How does a small protein grip a surface that is greasy in the middle and positively charged around the edge? This site, on a polyhydroxyalkanoic acid system family protein from Hyphomicrobiales, set leucines, methionine and phenylalanine beside lysines and arginines. A binder had to cover the former while accommodating the latter.

Target sequence: MTDANPALIVLIPHNLGKAEANRRIRSGLERVKDSFAGKLSVIDEAWTEDRLEFRVAILGQAASGAIDIAEDNVRLAVQLPRLLMMLASKARALVERQGRIMLEKK

The starting design was a 66-residue minibinder that met the site with two helices: SPSSERDFVRNLAREMIRIFEEVEDEARERLARSPRSSRESERERRELRRLLRLLERLKRFLRQFL

Predicted structure:
């Protein structure tokens, strides 16, 4: 029941409001899925209003998590497979940077 | 625009490759320090080698976007 594997947590503030942030997140995820379709598999994807739950795989390595979209922030939580835990801190920084760019007010 | 989207993917791929190379360096350092004298260290060594192989496959894939 309780999982000992740490989750990657990223919190990205924004000033867009939920509707626009949701629109941008959905668009960005579609771009990532389309670009990396050759090696990235989406096992599960479920939207409930402003929350996405997902499970994806790349080259046999699975990751799962959730994205919560709020009025002034987006929160991503990802469970990485044990093999990829050495990537965690650097992956967090990358996701934070890319998320901030995606959610910049024009 | 298609040009902006291509730049986004290319930049993302480049950054991911840089991260993978940093982690590969760390993994290789751990392998160099790891003794071969215990079951625990042999398991760690196997895990590190699996990681290195996976990262190389991922980098090969990502290079297609550069």
């Amino acid at each position: 029941m309780t999982d000992a594997n740490p989750a990657l947590i990223v919190l990205i503030p924004h000033n867009l409001g939920k509707a626009e942030a949701n629109r941008r997140i959905r668009s960005g995820l579609e771009r990532v899925k389309d670009s990396f379709a050759g090696k990235l598999s989406v096992i599960d994807e479920a939207w409930t209003e402003d929350r996405l739950e997902f499970r994806v795989a790349i080259l046999g390595q699975a990751a799962s998590g959730a994205i919560d979209i709020a009025e002034d922030n987006v929160r991503l939580a990802v469970q990485l497979p044990r093999l990829l835990m050495m990537l965690a801190s650097k992956a967090r920084a990358l996701v934070e940077r890319q998320g901030r760019i995606m959610l910049e007010k024009k | 625009s298609p040009s902006s989207e291509r730049d986004f993917v290319r930049n993302l791929a480049r950054e991911m490759i840089r991260i993978f190379e940093e982690v590969e360096d760390e993994a290789r350092e751990r392998l160099a320090r790891s003794p071969r004298s215990s079951r625990e260290s042999e398991r760690e060594r196997r895990e590190l080698r699996r990681l290195l192989r996976l990262l190389e496959r991922l980098k090969r894939f990502l290079r297609q976007f550069l």

Every structure and binding outcome here came from computation, with nothing measured. Each variant was built on, and compared with, the best design so far, called the baseline.

## Variant 1: valine at 19

Relative to the baseline, p.Asp7Ala + p.Asn11Ser + p.Ile19Val + p.Ser37Asn seemed to disfavor complex formation in the model. Only position 19, on the binder's first helix, had substantial contacts. Valine still met the target's Lys90 and Leu94 and added Ala91, but binder Leu12 and Leu55 lost their packing. The shorter side chain may have subtly altered the fit.

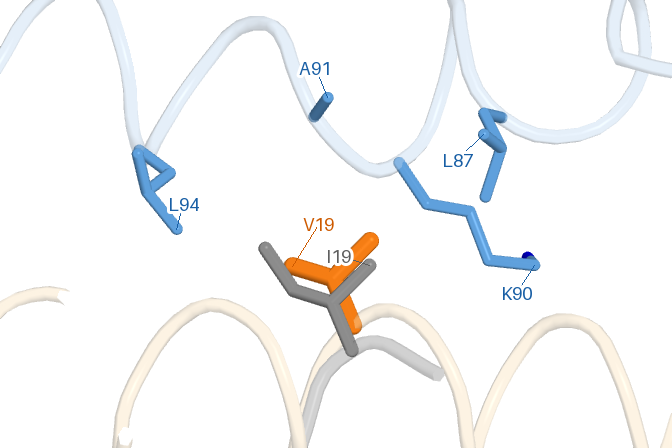
p.Ile19Val beside target Lys90, Ala91 and Leu94, with the old side chain gray, the new one orange and target residues blue. Only one of the repeated predictions is pictured each time, with dashes for its possible hydrogen bonds; some don't hold up in repeat predictions, and the text doesn't count them.

## Variant 2: tyrosines on the first helix

There was reason to expect that p.Ile19Tyr + p.Phe20Tyr + p.Glu26Ile + p.Phe61Val made binding much weaker. Tyr19 hydrogen-bonded to the backbone of target Leu84, but Tyr20 traded target Leu87 for Leu84, and Val61, on the second helix, lost target Phe36. The new bond apparently could not pay for the disturbed packing.

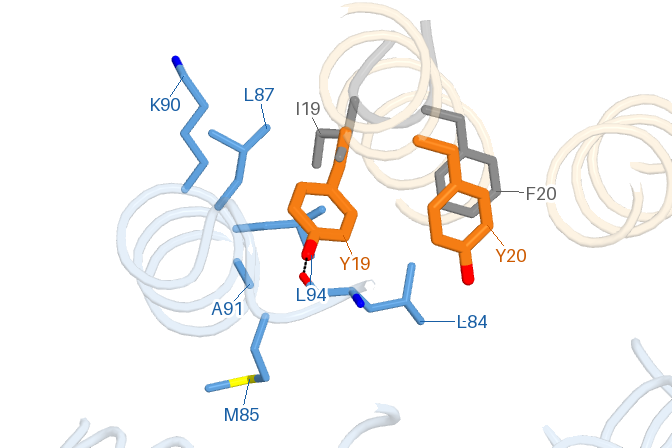
p.Ile19Tyr + p.Phe20Tyr with target Leu84, Leu87, Lys90 and Leu94.

## Variant 3: positions 22, 54 and 55

The p.Glu22Asp + p.Leu54Glu + p.Leu55His variant was predicted to bind far more weakly than the baseline. It yielded no reliable model of the complex. The original leucines had covered target Leu59, Leu83, Leu84 and Leu87, where polar replacements would probably shed water for little return.

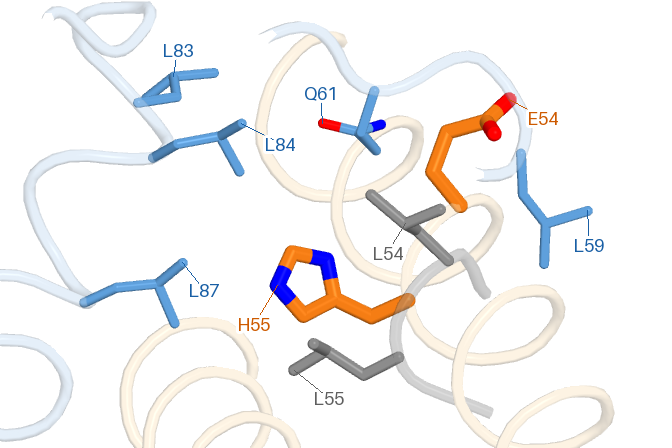
p.Leu54Glu + p.Leu55His with target Leu59, Leu83, Leu84 and Leu87.

## Variant 4: larger rings on the second helix

The p.Glu5Gln + p.Leu51Tyr + p.Phe61Trp variant was computed to lose affinity. Gln5 hydrogen-bonded to target Ser35, and the rings kept the old contacts, with Tyr51 adding target Leu84 and Trp61 adding target Ile58. Binder Leu62 did leave target Phe36, but the contacts offered no clear explanation.

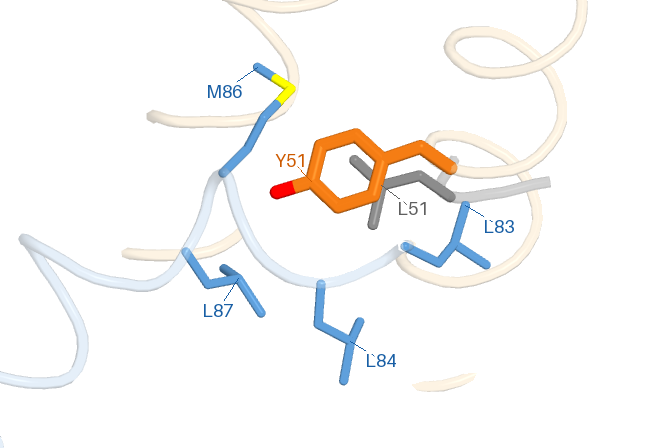
p.Leu51Tyr with target Leu83, Leu84 and Met86.

## Variant 5: moving an acid

Against the baseline, p.Phe8Ala + p.Glu22Leu + p.Arg57Ser + p.Leu62Glu appeared to disfavor the modelled complex. Leu22 still lay against target Lys90 but could not form glutamate's salt bridge. Ser57 only grazed target Leu59, Glu62 only grazed Phe36, and binder Phe65 lost Phe36 altogether. Both charge pairing and nonpolar cover may have suffered.

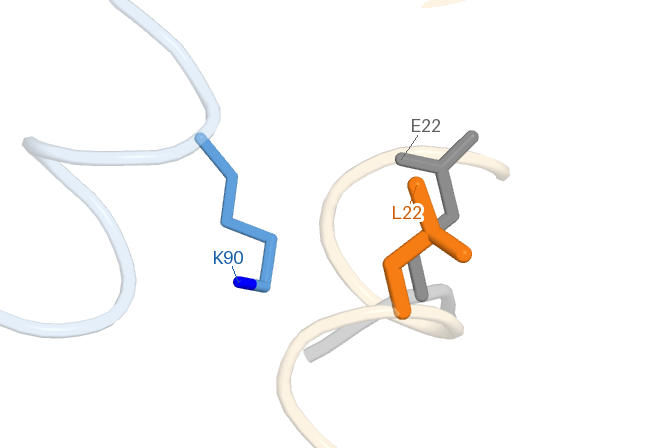
p.Glu22Leu beside target Lys90.

## Variant 6: near the N-terminus

With p.Glu5Asp + p.Val9Ile, binding was expected to be stronger. Glu5 had hardly reached target Arg31, whereas the shorter Asp5 formed a salt bridge with it. Ile9 extended valine's contact with target Ser35 to Val32 and Phe36, a suitable place for extra hydrocarbon. Either change could have helped, and both entered the baseline.

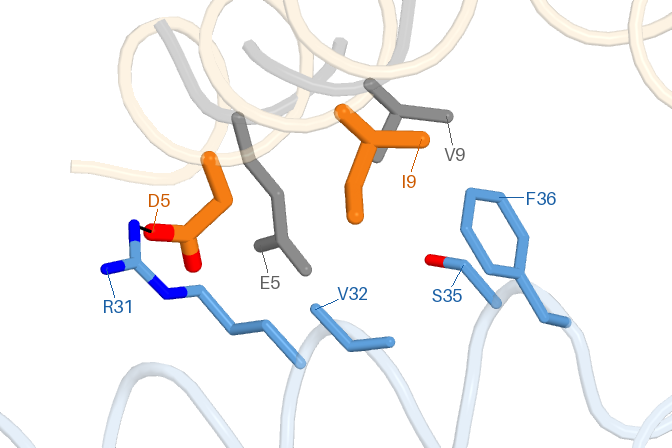
p.Glu5Asp + p.Val9Ile with target Arg31, Val32, Ser35 and Phe36.

## Variant 7: positions 19, 57 and 65

Predictions put p.Ile19Glu + p.Arg57Trp + p.Phe65Ser far below the baseline in binding. No dependable binding arrangement emerged. Ile19 had packed against target Leu94 and Lys90, whose long side chain is mostly hydrocarbon, so an acid may have been unwelcome despite the nearby positive charge. Ser65 also removed a ring from target Phe36.

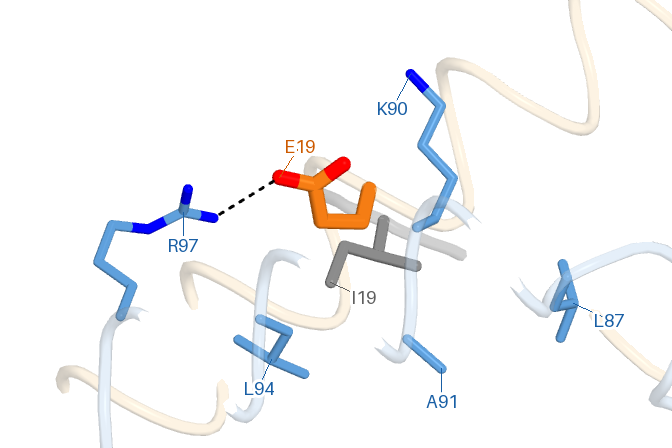
p.Ile19Glu with target Lys90, Leu94 and Arg97.

## Variant 8: near the C-terminus

The p.Leu58Tyr + p.Phe61Ile + p.Phe65Lys variant was predicted to gain affinity. Binder Tyr58 kept leucine's contacts with target Ile58 and Leu59, added Leu84, and hydrogen-bonded to the Ile58 backbone. Ile61 held target Phe36 and Lys39 while picking up Leu59. Lys65 stayed on target Phe36 and bonded to the Ser35 backbone.

Pairing packing with backbone hydrogen bonds plausibly outweighed the contacts lost at binder Leu12 and Leu54. All three mutations were carried forward.

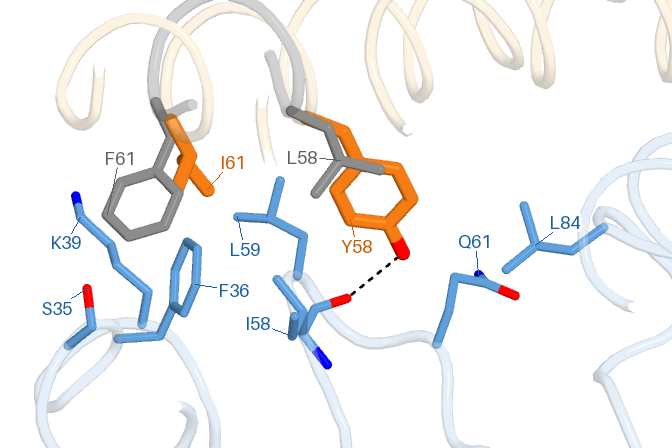
p.Leu58Tyr + p.Phe61Ile with target Phe36, Lys39, Ile58, Leu59 and Leu84.

## Variant 9: charges on the first helix

Compared with the baseline, p.Asp5Asn + p.Glu22Phe + p.Ala27Asn + p.Arg30Leu seemed to disfavor the computed complex. Asn5 and Phe22 still touched target Arg31 and Lys90, respectively, but neither could form a salt bridge, and Leu30 lost target Met86. Asparagine is nearly aspartate's shape, hinting that charge mattered there, though the other mutations clouded the comparison.

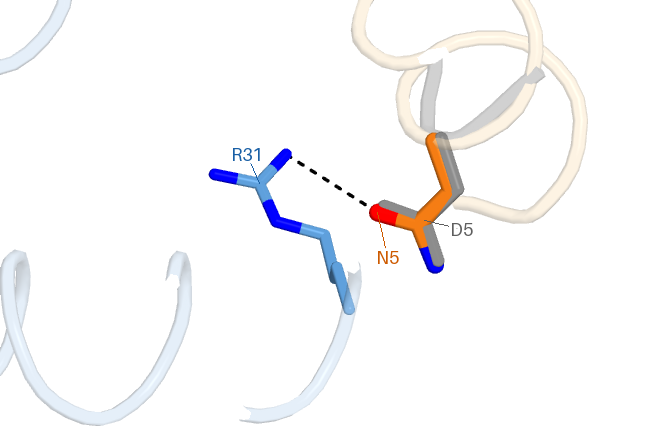
p.Asp5Asn beside target Arg31.

## Variant 10: positions 15, 33, 47 and 54

There was reason to expect that p.Glu15Asp + p.Arg33Gly + p.Glu47His + p.Leu54Ile strengthened binding. Asp15 kept its contact with target Leu94 and its salt bridge to Arg97, adding a hydrogen bond to Gln98. His47 settled against target Arg82 and Leu83, where glutamate had only brushed Leu83. Ile54 retained target Gln61 and Leu83 but released Leu59, and position 33 stayed off the interface.

The gains at 15 and 47 were plausible contributors, though neither was tested alone. All four mutations joined the baseline.

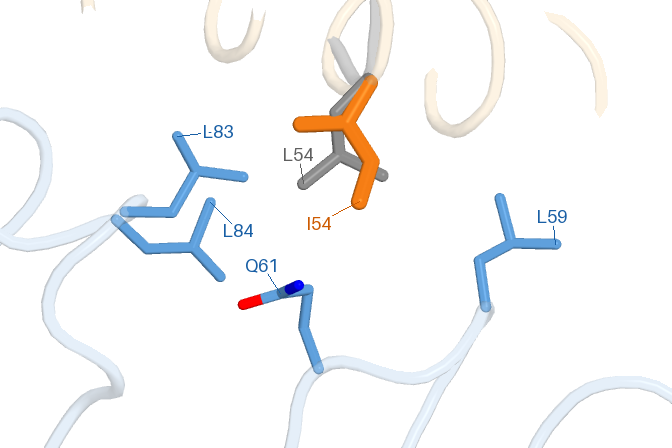
p.Leu54Ile with target Leu59, Gln61, Leu83 and Leu84.

## Variant 11: positions 55 and 57

The p.Leu55Lys + p.Arg57Asn variant would presumably bind much more weakly than the baseline. The complex could not be modelled with confidence. Lysine put a charge where leucine had met target Leu87, a likely poor match, while asparagine shortened a side chain that had rested on target Leu59.

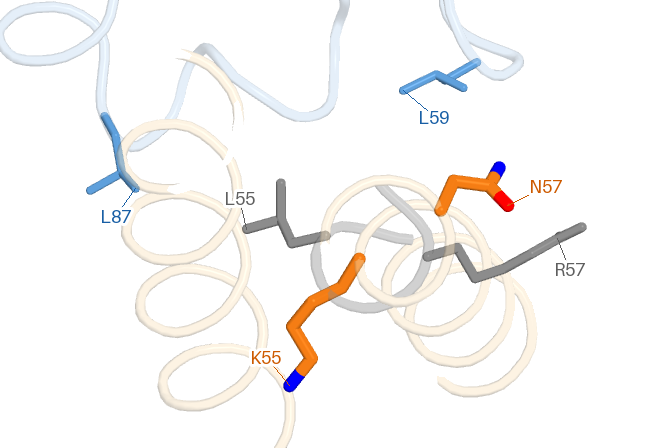
p.Leu55Lys + p.Arg57Asn with target Leu59 and Leu87.

## Variant 12: polar residues on the first helix

The p.Phe8Asp + p.Ile9Lys + p.Ile19Asn + p.Leu51Ile variant was computed to lose a great deal of affinity. The binder shifted position. Asp8 abandoned target Arg31, Val32 and Met102 for a salt bridge with Lys105, Lys9 had no lasting contact, and Asn19 hydrogen-bonded to target Arg97. Binder Asp5 also lost its salt bridge. The new polar links seemed poor substitutes for nonpolar anchors.

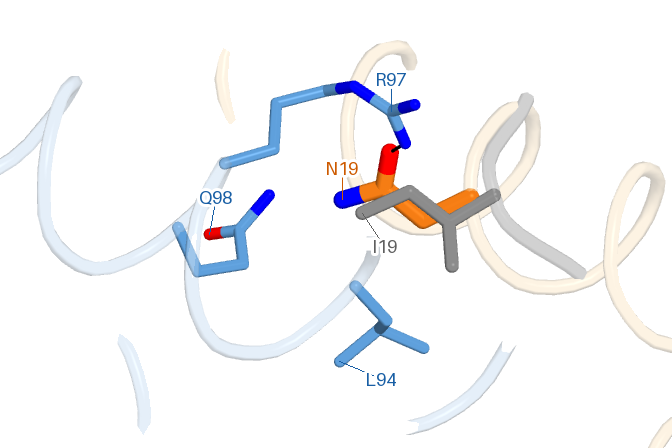
p.Ile19Asn with target Leu94, Arg97 and Gln98, the old binder laid onto the new pose.

## Variant 13: around the target's Met86

Relative to the baseline, p.Glu26Arg + p.Leu51Ile appeared to disfavor association in the model. Ile51 kept target Leu83 and Met86, and Arg26 packed against Met86 as binder Arg30 left it. These modest changes did not clearly explain the result, although isoleucine's branching near the backbone may have fitted less well.

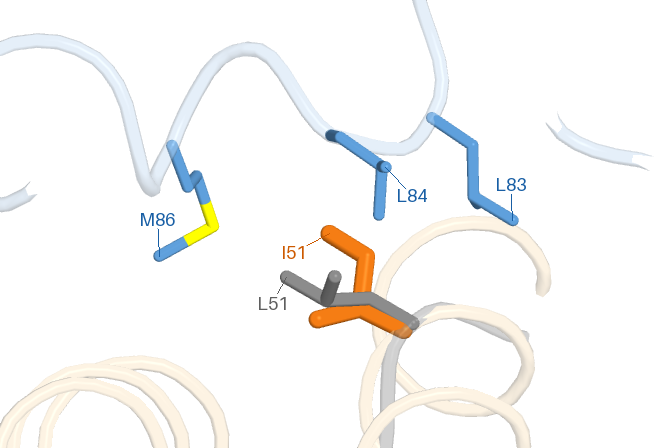
p.Leu51Ile with target Leu83, Leu84 and Met86.

## Variant 14: lysines on the second helix

With p.Arg43Lys + p.Leu51Lys, binding was expected to be much weaker. Position 43 had no lasting target contact either way, which pointed to position 51. Lysine still reached target Leu83 and Met86 but brought a charge to that oily patch. Touching the same neighbors apparently did not make it equivalent to leucine.

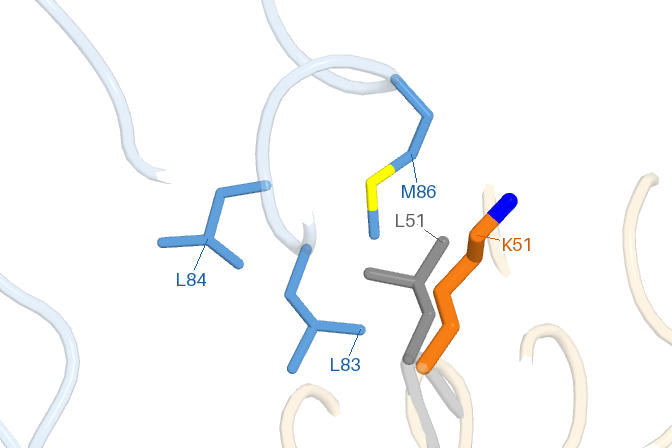
p.Leu51Lys with target Leu83, Leu84 and Met86.

## Variant 15: positions 16, 43, 58 and 61

The p.Met16Phe + p.Arg43Met + p.Tyr58Val + p.Ile61Lys variant was predicted to bind far less tightly than the baseline. Phe16 kept target Leu94, and Met43 stayed clear of the interface. Val58 lost the backbone hydrogen bond and held only target Leu59. Lys61 touched only target Lys39, which now also lay near binder Lys65. Lost packing and crowded positive charges probably combined.

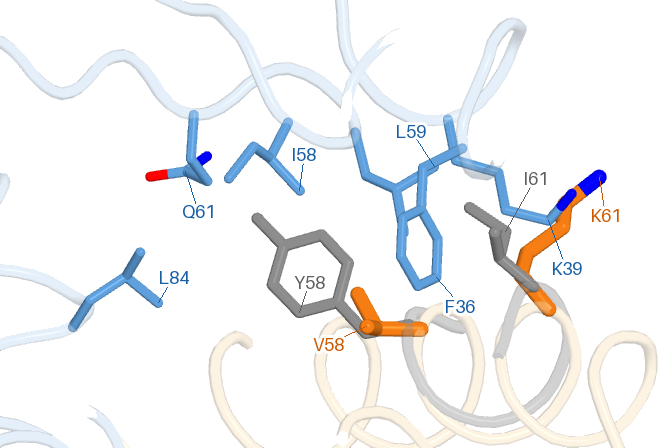
p.Tyr58Val + p.Ile61Lys with target Phe36, Lys39, Ile58 and Leu59.

## Variant 16: an isoleucine and two phenylalanines

For p.Asp15Ile + p.Val23Phe + p.Tyr58Phe, a large loss of affinity was computed. The binder sat differently on the target. Ile15 gave up the polar links to target Arg97 and Gln98, and Phe58 lacked the hydroxyl for bonding to the target's backbone. Bulky Phe23 left target Met86 and reached Leu84, Ala88 and Ala91, perhaps forcing the shift.

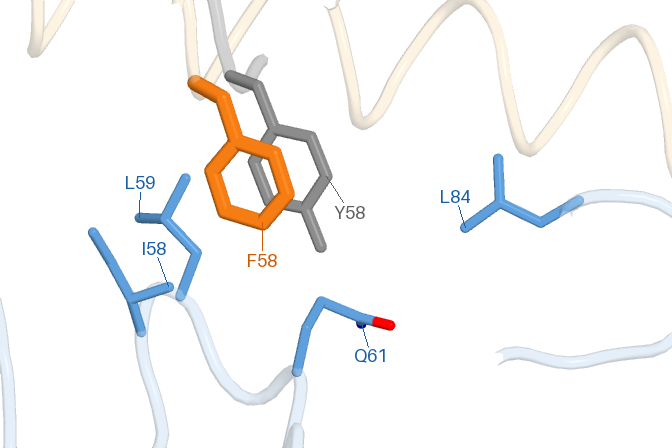
p.Tyr58Phe with target Ile58, Leu59, Gln61 and Leu84.

## Variant 17: around the target's Leu83

Against the baseline, p.Pro35Arg + p.His47Glu + p.Arg50Ala + p.Ile54Thr seemed to disfavor the predicted complex. Arg35, in the binder's loop, made no lasting contact. Glu47 gained a salt bridge with target Arg82 but left Leu83, Ala50 scarcely reached Leu83, and Thr54 lost target Gln61. Covering Leu83 may have been worth more than the charge pair.

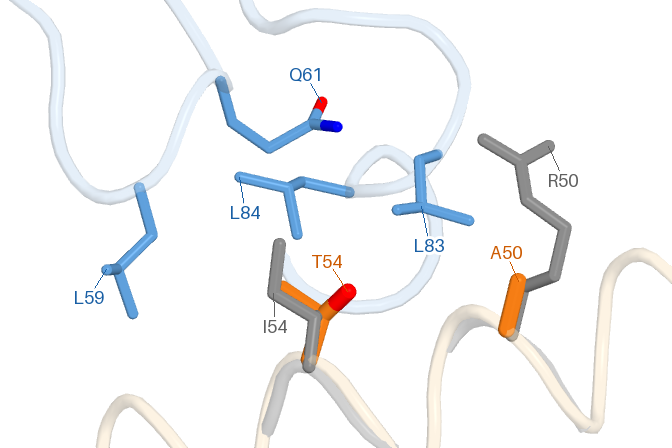
p.Arg50Ala + p.Ile54Thr with target Gln61, Leu83 and Leu84.

## Variant 18: positions 8, 16 and 55

There was reason to expect that p.Phe8Tyr + p.Met16Lys + p.Leu55Lys greatly weakened binding. The prediction gave no trustworthy placement for the binder. Lysines replaced residues that had covered target Leu94 and Leu87, a likelier cause than the hydroxyl added at position 8, though the effects could not be separated.

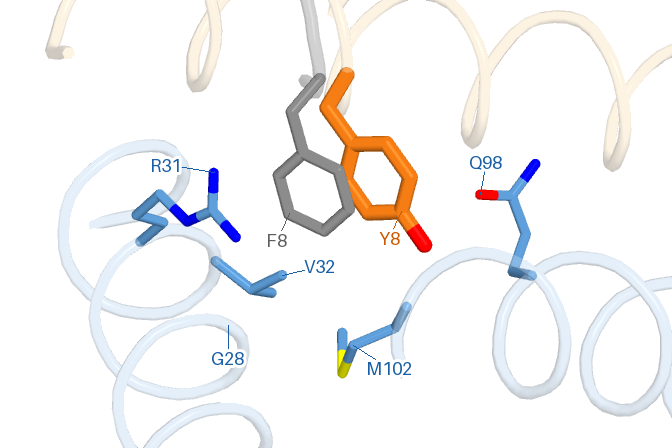
p.Phe8Tyr with target Arg31, Val32 and Met102, the variant laid onto the earlier design's pose.

## Variant 19: positions 55 and 61

The p.Leu55Ile + p.Ile61Arg variant would presumably bind far more weakly than the baseline. Ile55, although just as greasy as leucine, lost target Leu87, suggesting that shape mattered too. Arg61 gave up target Phe36 and Leu59 and retained only the like-charged Lys39, much as lysine had.

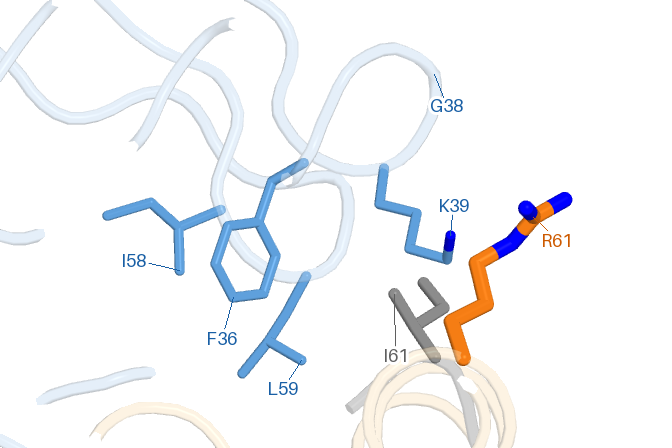
p.Ile61Arg with target Phe36, Lys39 and Leu59.

## What the target wanted

The best design was variant 10, which also carried the mutations of variants 6 and 8. Its interface was modelled confidently, and it was predicted to bind far better than the starting design.

Final sequence: SPSSDRDFIRNLARDMIRIFEEVEDEARERLAGSPRSSRESERERRHLRRLLRILERYKRILRQKL

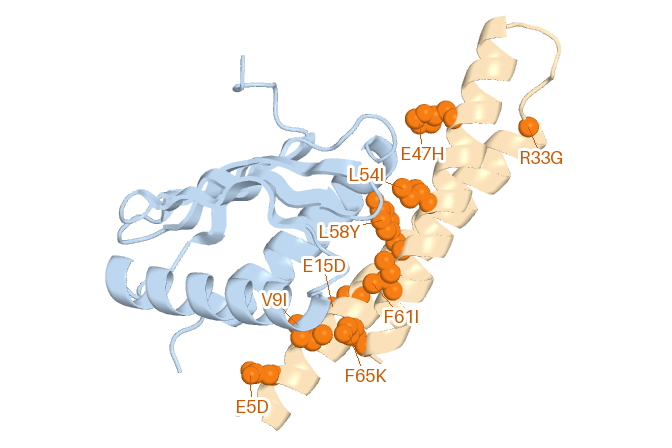
The final complex, with the target pale blue, the binder pale orange and side chains that differ from the start as orange spheres.

Because mutations always came in groups, preferences at single positions remained inferences. The predictions favored a closely fitted nonpolar center: binder Ile19 against target Lys90 and Leu94, Leu51 against target Leu83 and Met86, and Leu55 against target Leu87. Every variant that replaced one of these fared worse, even with another hydrophobic residue. Binder Phe8 and Ile9 extended the cover to target Val32, Ile9 and Ile61 covered target Phe36, and His47, Arg50 and Ile54 surrounded target Leu83.

At the edges, the predictions favored acids at binder positions 5, 15 and 22, paired with target Arg31, Arg97 and Lys90, respectively. They also favored side chains that both packed and hydrogen-bonded to the target's backbone, as binder Tyr58 and Lys65 did.

They argued against charged or polar residues in the nonpolar center, a positive charge at binder position 61 beside target Lys39, and trading established packing for an extra salt bridge or hydrogen bond.